# Fitting a nanobody to a SprT-like domain

How do you grip a surface where grease and charge sit side by side? On this SprT-like domain-containing protein from Pseudomonadota, leucines and a tryptophan lie among arginines and acidic residues. A binder has to cover the nonpolar patches without stranding the charges away from water.

The target sequence: MDLSVAEALAQRELRRFPQLADWSFGWNRRRRAHGLCRYDRCRIELSALLTAREPDSALILNTIRHEIAHALAGPRAGHGPRWRVWAERVGCTHIASTRAASPEAEPLPARYVLVAIVDGQEQVICHYHRRPSRAFLDSLPHRHVRGRPETRGTLRLERVKTTG

The starting nanobody: QVQLVESGGGLVQAGGSLRLSCAASGSIDDAIQAGWYRQAPGKQRELVAAILFDELTYYADSVKGRFTLSRDNAKNTVYLQMNSLKPEDTAVYYCNVIHETSYWGQGTQVTVSS

Backbone model:
């Protein structure tokens, strides 16, 4: 599949979900994992090599949706009930498991969360493994959740506490 | 961030040649993909030619044997040599480089008159 077409498809699929407004798409050089959910970057990724070799666009779309379901379900969901609810909503089939092909497709653990007030409730909108840059943190007062301009000024970074 | 600047477009008669250049502001040695796309008026953007992982060169069927993709890593530049140009090659040509994310140039117009 042409990488530009796959990129456009991933961007279109991300735009379906306002909760993922600060999420992006990227490429990686992995040879065995078809897709990856990067909580540390708020990014879904595809293998450039495996995508370029895959003639069936339906499989690429399913991989994109699989990683979007991880992004929506959060870092602790794995393939559990919350992930399965989101997988169904986004249109990912359970049996098209590019994640099952590689353990490296497991999301990185989140150490930080970006939160906003959405509809009067605190919601986690992004997860990070590494602390975001100073420039990004300085930009937070001017940011809002995509499609929700009323969330401007409510964004803050929090460290994920582990109860050990 | 990588910035891409295309040059070498213009007006040419059918059967003529043009060489497009794309200068990158950073290294292209480790790019996942480096190549050219084009978009004609009222049409979708299409892949013309690309090098994937420094290993695989792709050409669209419509340009095979007429166009040659090359690169100069020392100059961080990608070239598209376009020979035997046809009116149907008229389009805006876009340079593309992929590292972790996709980078695009502003485009250069190629117009082939009959």
């Amino acid at each position: 599949m042409d990488l530009s077409v796959a990129e456009a498809l991933a961007q279109r699929e991300l735009r379906r979900f306002p909760q993922l407004a600060d999420w992006s798409f990227g490429w990686n050089r992995r040879r065995r994992a078809h897709g990856l959910c990067r909580y540390d970057r708020c990014r879904i990724e595809l293998s450039a090599l495996l995508t370029a070799r895959e003639p069936d666009s339906a499989l690429i779309l399913n991989t994109i949706r699989h990683e979007i379901a991880h992004a929506l379900a959060g870092p602790r969901a794995g393939h559990g009930p919350r992930w399965r609810v989101w997988a169904e909503r986004v249109g990912c089939t359970h049996i098209a498991s590019t994640r099952a092909a590689s353990p490296e497709a497991e999301p990185l653990p989140a150490r930080y969360v970006l939160v906003a007030i959405v509809d009067g409730q605190e919601q986690v909108i992004c997860h990070y493994h590494r602390r975001p840059s100073r420039a990004f943190l300085d930009s937070l007062p001017h940011r809002h959740v995509r499609g929700r301009p009323e969330t401007r000024g409510t964004l803050r970074l929090e460290r994920v506490k582990t109860t050990g | 961030q990588v910035q891409l600047v295309e040059s070498g477009g213009g007006l040419v008669q059918a059967g003529g040649s043009l060489r497009l250049s794309c200068a990158a502001s950073g290294s292209i040695d480790d790019a996942i993909q480096a190549g050219w796309y084009r978009q004609a008026p009222g049409k979708q953007r299409e892949l013309v030619a690309a090098i994937l992982f420094d290993e695989l060169t792709y050409y669209a069927d419509s340009v095979k044997g007429r166009f040659t993709l090359s690169r100069d890593n020392a100059k961080n530049t990608v070239y598209l040599q376009m020979n035997s140009l046809k009116p149907e090659d008229t389009a805006v040509y876009y340079c593309n480089v992929i590292h972790e994310t996709s980078y695009w140039g502003q485009g250069t117009q190629v117009t082939v008159s009959s």

Every structure and binding effect here is computed, and none is measured. Numbering runs sequentially along each chain, without an antibody numbering scheme.

In the starting model, the binder's CDR1 and CDR2 loops lie against the target's Arg29, Ala48 and Leu49. CDR3 pairs backbone to backbone with the target's Trp27, while the framework meets the target's Asp2 and Ser4. Each mutant is made from, and compared with, the best design so far, which we call the template.

## CDR3 and CDR1, from the first helix to Arg29

Does S102H strengthen the binder's hold on the target?

Prediction: No, binding gets much weaker. The binder's Ser102, in CDR3, hydrogen-bonds to Glu7 on the target's first helix. With histidine there, the complex cannot be modelled with confidence. Histidine can donate hydrogen bonds too, but its ring may be too bulky for a spot that suits a small hydroxyl.

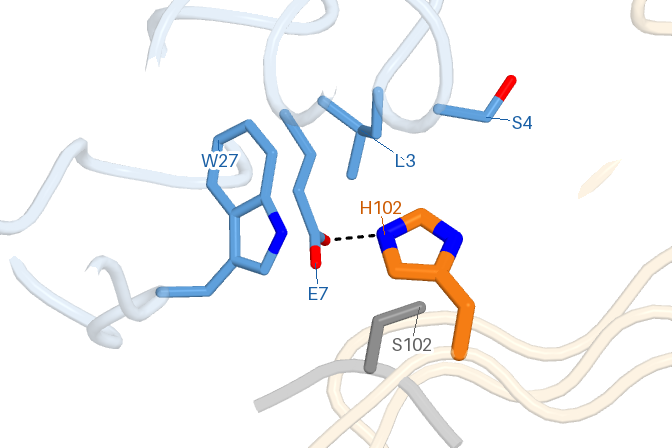
S102H near the target's Leu3, Ser4, Glu7 and Trp27, with the old side chain in gray, the new one in orange and target residues in blue. Dashes in these pictures mark polar contacts in a single prediction; a bond that most other predictions lack is treated as absent in the text.

Quick check on I32F + L52T + S102K: gain, loss, or wash?

Prediction: A large loss. In the template, Ile32 of CDR1 rests against the target's Trp27, Arg29 and Ala48, Leu52 of CDR2 grazes the target's Leu3 and Ala52, and Ser102 bonds to the target's Glu7. The mutant has no reliable placement, even though lysine could in principle pair with that glutamate. We cannot tell which mutation is responsible.

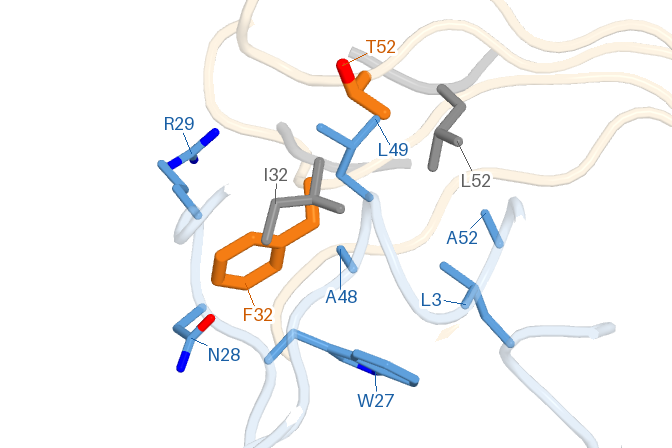
I32F + L52T among the target's Leu3, Trp27, Arg29, Ala48, Leu49 and Ala52.

Is binding preserved in the S102Y mutant?

Prediction: No, it is sharply reduced. Tyrosine keeps a hydroxyl but carries it far beyond the point where serine meets the target's Glu7, and the binding mode becomes uncertain. Taken with histidine, this suggests that the binder's position 102 has little room.

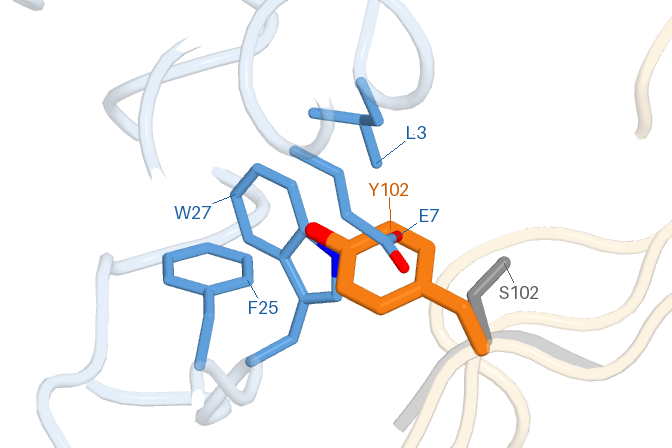
S102Y, overlaid on the template's pose, near the target's Leu3, Glu7, Phe25 and Trp27.

Does D30Y + A31Q + Q33Y gain or lose affinity?

Prediction: It loses affinity. In the template's CDR1, Asp30 makes a backbone hydrogen bond to the target's Arg29, Ala31 brushes the same arginine, and Gln33 leans on the target's Leu3. All three side chains grow, an acid disappears beside a positive charge, and no convincing arrangement emerges. The effects cannot be separated here, and the starting design remains the template.

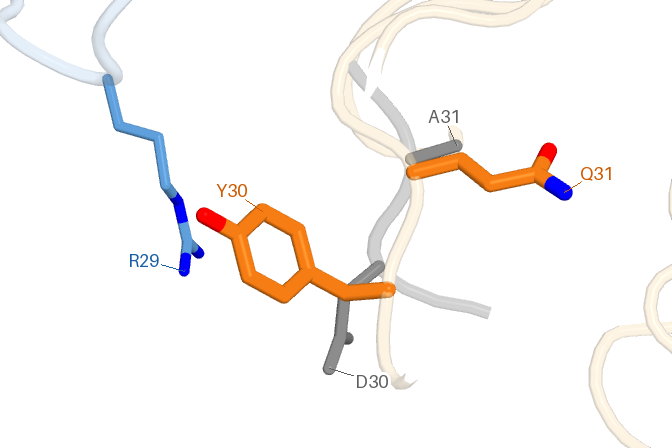
D30Y + A31Q beside the target's Arg29.

## CDR2 and the helix bearing Leu49 and Arg53

Does E55G make the association less stable?

Prediction: No, it becomes more stable. Neither glutamate nor glycine at this CDR2 position keeps a steady contact with the target, but the neighbors shift. The binder's Leu52 and Asp54 now settle against the target's Leu49, and Asp54 gains a salt bridge to the target's Arg53. Meanwhile, the binder's Ile32 and Phe53 let go of the target's Ala48.

Glycine permits backbone angles that other residues resist, so it plausibly lets the loop seat itself better. This mutant becomes the template.

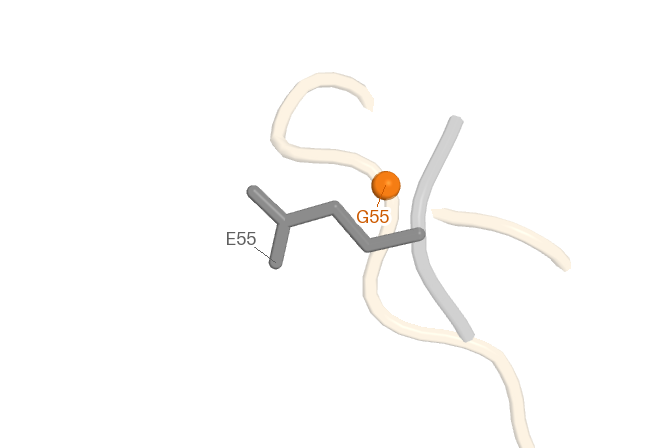
E55G, with no target residue close enough to be drawn.

Does A31V + F53Y + D54S tighten the binder's grip?

Prediction: No, binding gets far weaker. The binder's Val31, like the alanine before it, only skims the target's Arg29. Tyr53 keeps phenylalanine's contact with that arginine but loses the target's Leu49. Ser54 gives up aspartate's salt bridges to the target's Arg31 and Arg53, and scarcely reaches Leu49.

The binder's Ile32 also leaves the target's Asn28, and added framework contacts with the target's Asp2 and Ser4 do not compensate. Losing nonpolar cover and charge pairing together is a likely cause, though no mutation is isolated.

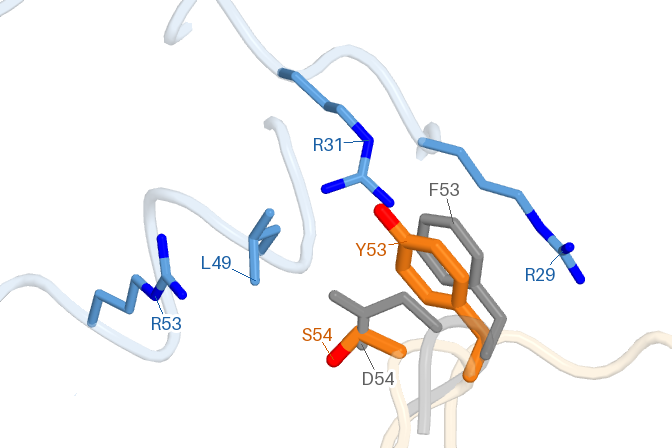
F53Y + D54S with the target's Arg29, Arg31, Leu49 and Arg53.

What about A34V + L56S + Y58L: gain, loss, or wash?

Prediction: Gain. The binder's positions 34, in CDR1, and 58, in CDR2, have no lasting target contact before or after. Leu56 lies against the target's Arg53, whereas Ser56 hardly reaches it. The contacts therefore do not explain the improvement, which might come from better loop support. All three mutations enter the template.

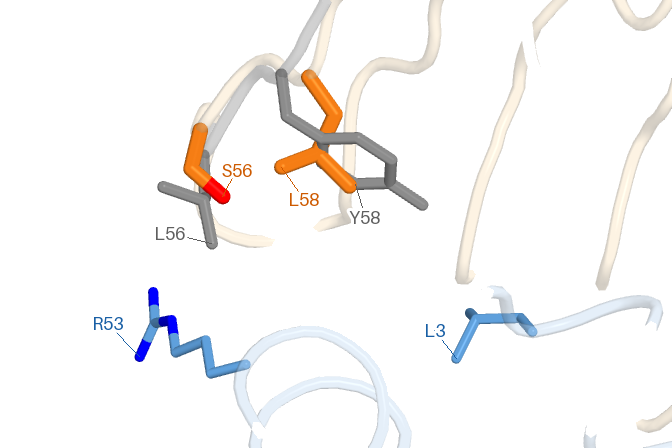
L56S + Y58L near the target's Leu3 and Arg53.

## CDR1 against Trp27 and Leu3

Is binding preserved with I32V?

Prediction: Yes, essentially preserved. The binder's Ile32 touches the target's Trp27 and Arg29. Valine, one carbon smaller, keeps Trp27 and trades Arg29 for Ala48. Either branched, nonpolar side chain seems to serve here, and the template keeps isoleucine.

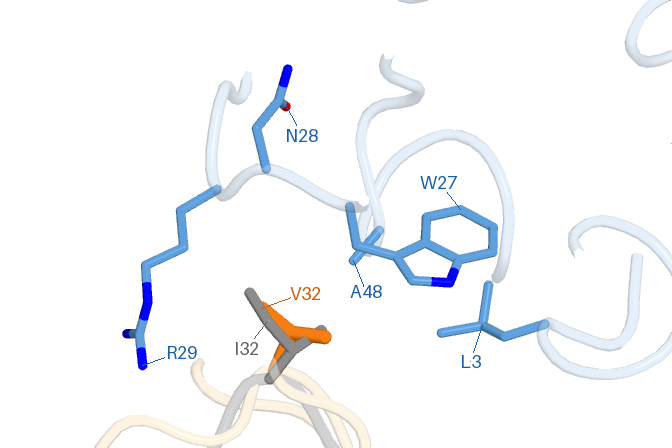
I32V among the target's Leu3, Trp27, Asn28, Arg29 and Ala48.

Does the Q33Y mutant gain or lose affinity?

Prediction: It gains affinity. Both glutamine and tyrosine sit against the target's Leu3, but an aromatic ring probably covers a leucine better than a flexible, polar amide does. The same mutation appeared in the weaker CDR1 triple mutant, where its companions or the older template may have masked its value. Tyr33 is carried forward.

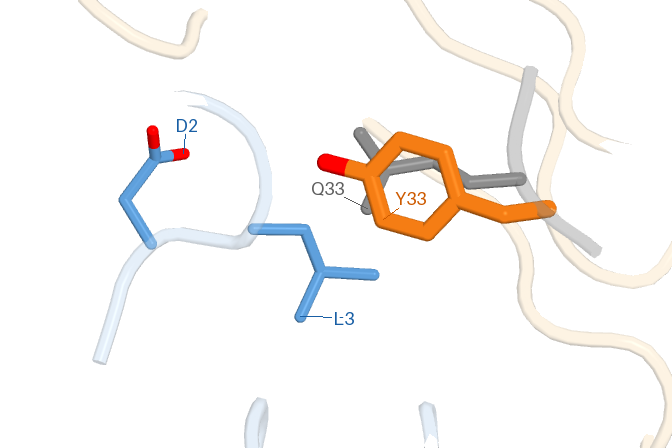
Q33Y beside the target's Asp2 and Leu3.

Does I32W make the complex less stable?

Prediction: Yes, much less stable. In this template, Ile32 nestles against the target's Trp27, Asn28 and Arg29. With tryptophan, no trustworthy docking is found. The space probably cannot take a large ring, a reading consistent with the tolerated valine and with the earlier mutant containing Phe32.

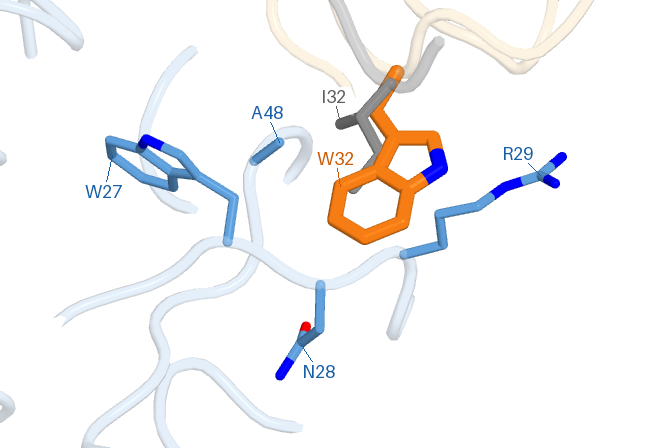
I32W with the target's Trp27, Asn28, Arg29 and Ala48.

## Around Leu49 and the neighboring arginines

Does D54Y strengthen the binder's hold?

Prediction: No, binding gets much weaker. The binder's Asp54 touches the target's Leu49 and forms a salt bridge with the target's Arg53. Tyrosine removes the charge and adds considerable bulk, leaving the binder without a well-defined position. Either change could contribute.

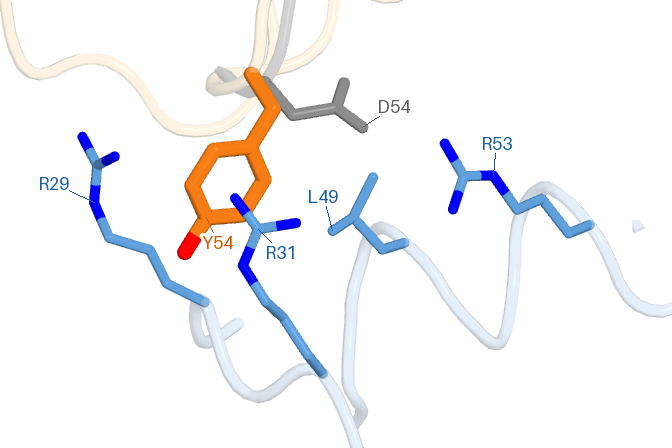
D54Y, overlaid on the template's pose, near the target's Arg29, Arg31, Leu49 and Arg53.

Is L52E a gain, a loss, or a wash?

Prediction: A heavy loss. The binder's Leu52 makes a nonpolar contact with the target's Leu49, and the glutamate mutant cannot be placed reliably. A carboxylate pressed against leucine and alanine would likely shed water without finding a partner.

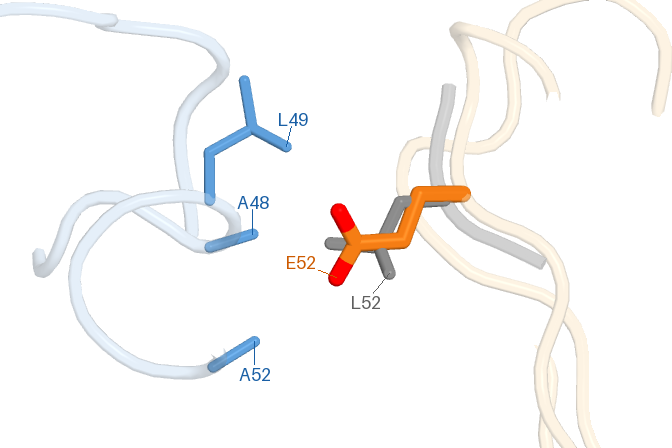
L52E, overlaid on the template's pose, beside the target's Ala48, Leu49 and Ala52.

Is binding preserved in D54N + E100D + S102T?

Prediction: Yes, it stays about the same. The binder's Asn54 loses aspartate's salt bridge and only brushes the target's Arg31, Leu49 and Arg53. In CDR3, Glu100 pairs with the backbone of the target's Trp27 and forms a salt bridge to the target's Arg43, whereas Asp100 has just a backbone hydrogen bond to Arg43.

Thr102 keeps the hydrogen bond to the target's Glu7 and also nestles against it, while the binder's Leu52 picks up the target's Ala48. Gains may be offsetting losses, but these salt bridges appear dispensable in this combination. That points toward bulk as part of the trouble with D54Y. The template is unchanged.

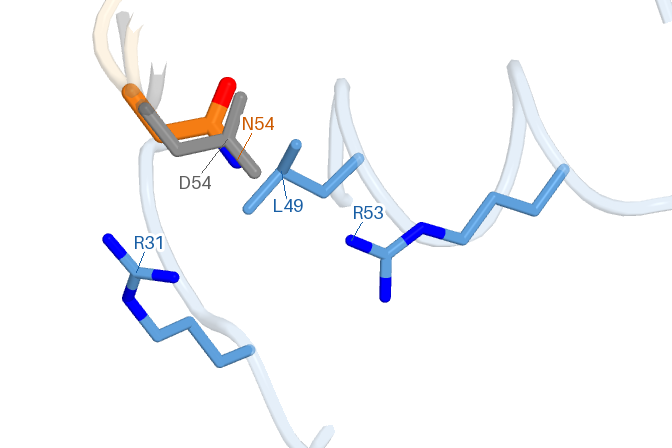
D54N near the target's Arg31, Leu49 and Arg53.

Does F53E gain or lose affinity?

Prediction: It loses a great deal. The binder's Phe53 spans the target's Arg29 and Leu49. Glutamate stays against Arg29 and forms salt bridges with it and the target's Arg31, but abandons Leu49. Elsewhere, the binder's Ile32, Leu52 and Ser56 gain contacts with the target's Ala48, Ala52 and Arg53, respectively.

The new contacts look attractive, yet exposed salt bridges compete with water and may be worth less than a ring covering a leucine. The weaker mutant containing Tyr53 lost that same leucine contact.

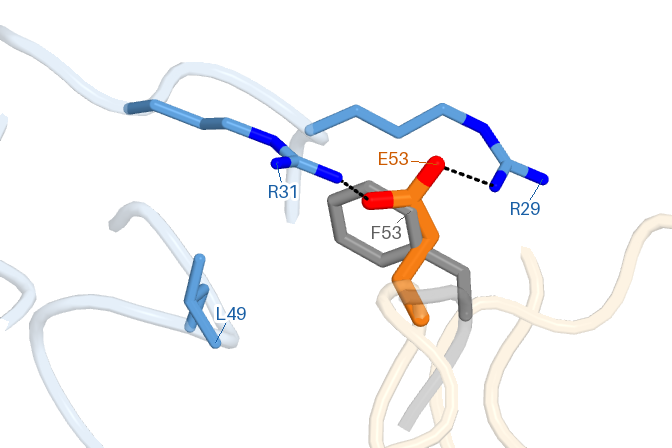
F53E with the target's Arg29, Arg31 and Leu49.

Does L52Q make the association less stable?

Prediction: Yes, it becomes less stable. Glutamine still reaches the target's Leu49, as the binder's leucine does, but brings a polar amide to a greasy surface. The penalty is smaller than with glutamate, perhaps because a neutral group is cheaper to bury.

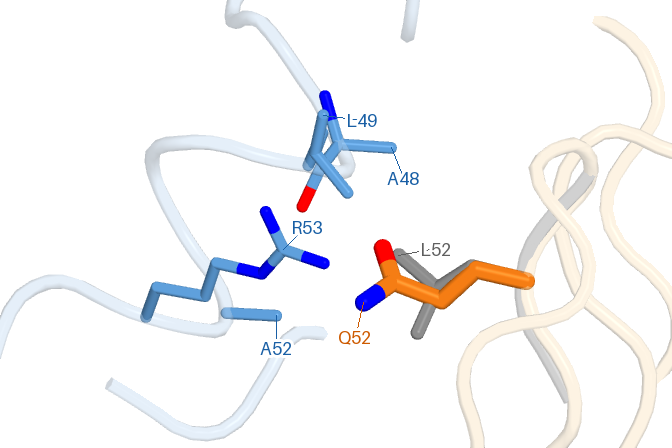
L52Q, with the template overlaid on the mutant's pose, near the target's Ala48, Leu49, Ala52 and Arg53.

Does L52S improve the binder's hold on the target?

Prediction: No, binding gets far weaker. Serine is both polar and short, so it probably cannot replace leucine's contact with the target's Leu49, and the model gives no dependable complex. The template keeps Leu52.

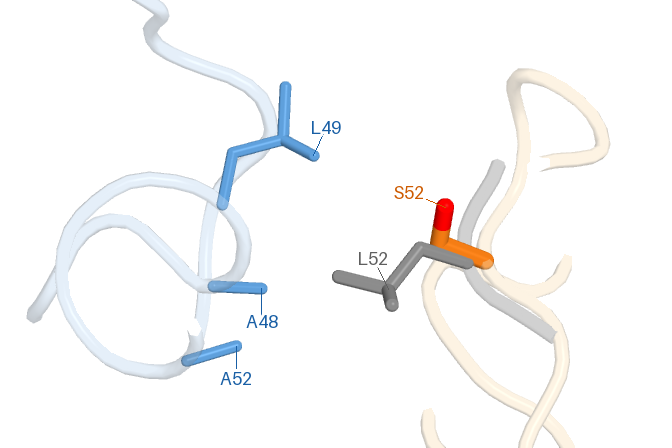
L52S, overlaid on the template's pose, beside the target's Ala48, Leu49 and Ala52.

## What this target wants

The best design carries Q33Y + A34V + E55G + L56S + Y58L. It has a confidently modelled interface and is predicted to bind far better than the start.

Its sequence: QVQLVESGGGLVQAGGSLRLSCAASGSIDDAIYVGWYRQAPGKQRELVAAILFDGSTLYADSVKGRFTLSRDNAKNTVYLQMNSLKPEDTAVYYCNVIHETSYWGQGTQVTVSS

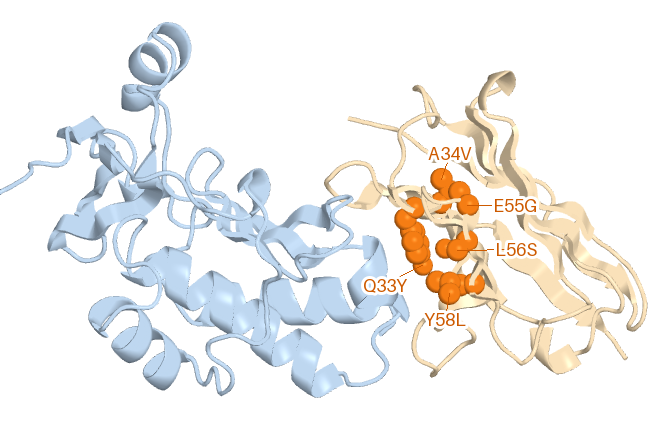
The final complex, with the target in pale blue, the binder in pale orange and side chains that differ from the start as orange spheres.

The predictions favor well-fitted nonpolar cover. The binder's Leu52 and Phe53 lie over the target's Leu49, Tyr33 covers the target's Leu3, and isoleucine or valine at position 32 meets the target's Trp27, as does the binder's Ile98. Glycine at position 55 seems to help CDR2 settle. Val34, Ser56 and Leu58 are favored only as a group.

Around that core, the models favor a small hydroxyl at binder position 102 for the target's Glu7. Asp54 and Glu100 pair with the target's Arg53 and Arg43, although close relatives are tolerated together with Thr102. The binder's Asp30 bonds to the target's Arg29, and framework residues Tyr37 and Trp104 meet the target's first few residues, but none of these is tested alone.

The predictions argue against large rings at binder positions 32, 54 and 102, against polar side chains at 52, and against trading the phenylalanine at 53 for a charge, however inviting the nearby arginines look.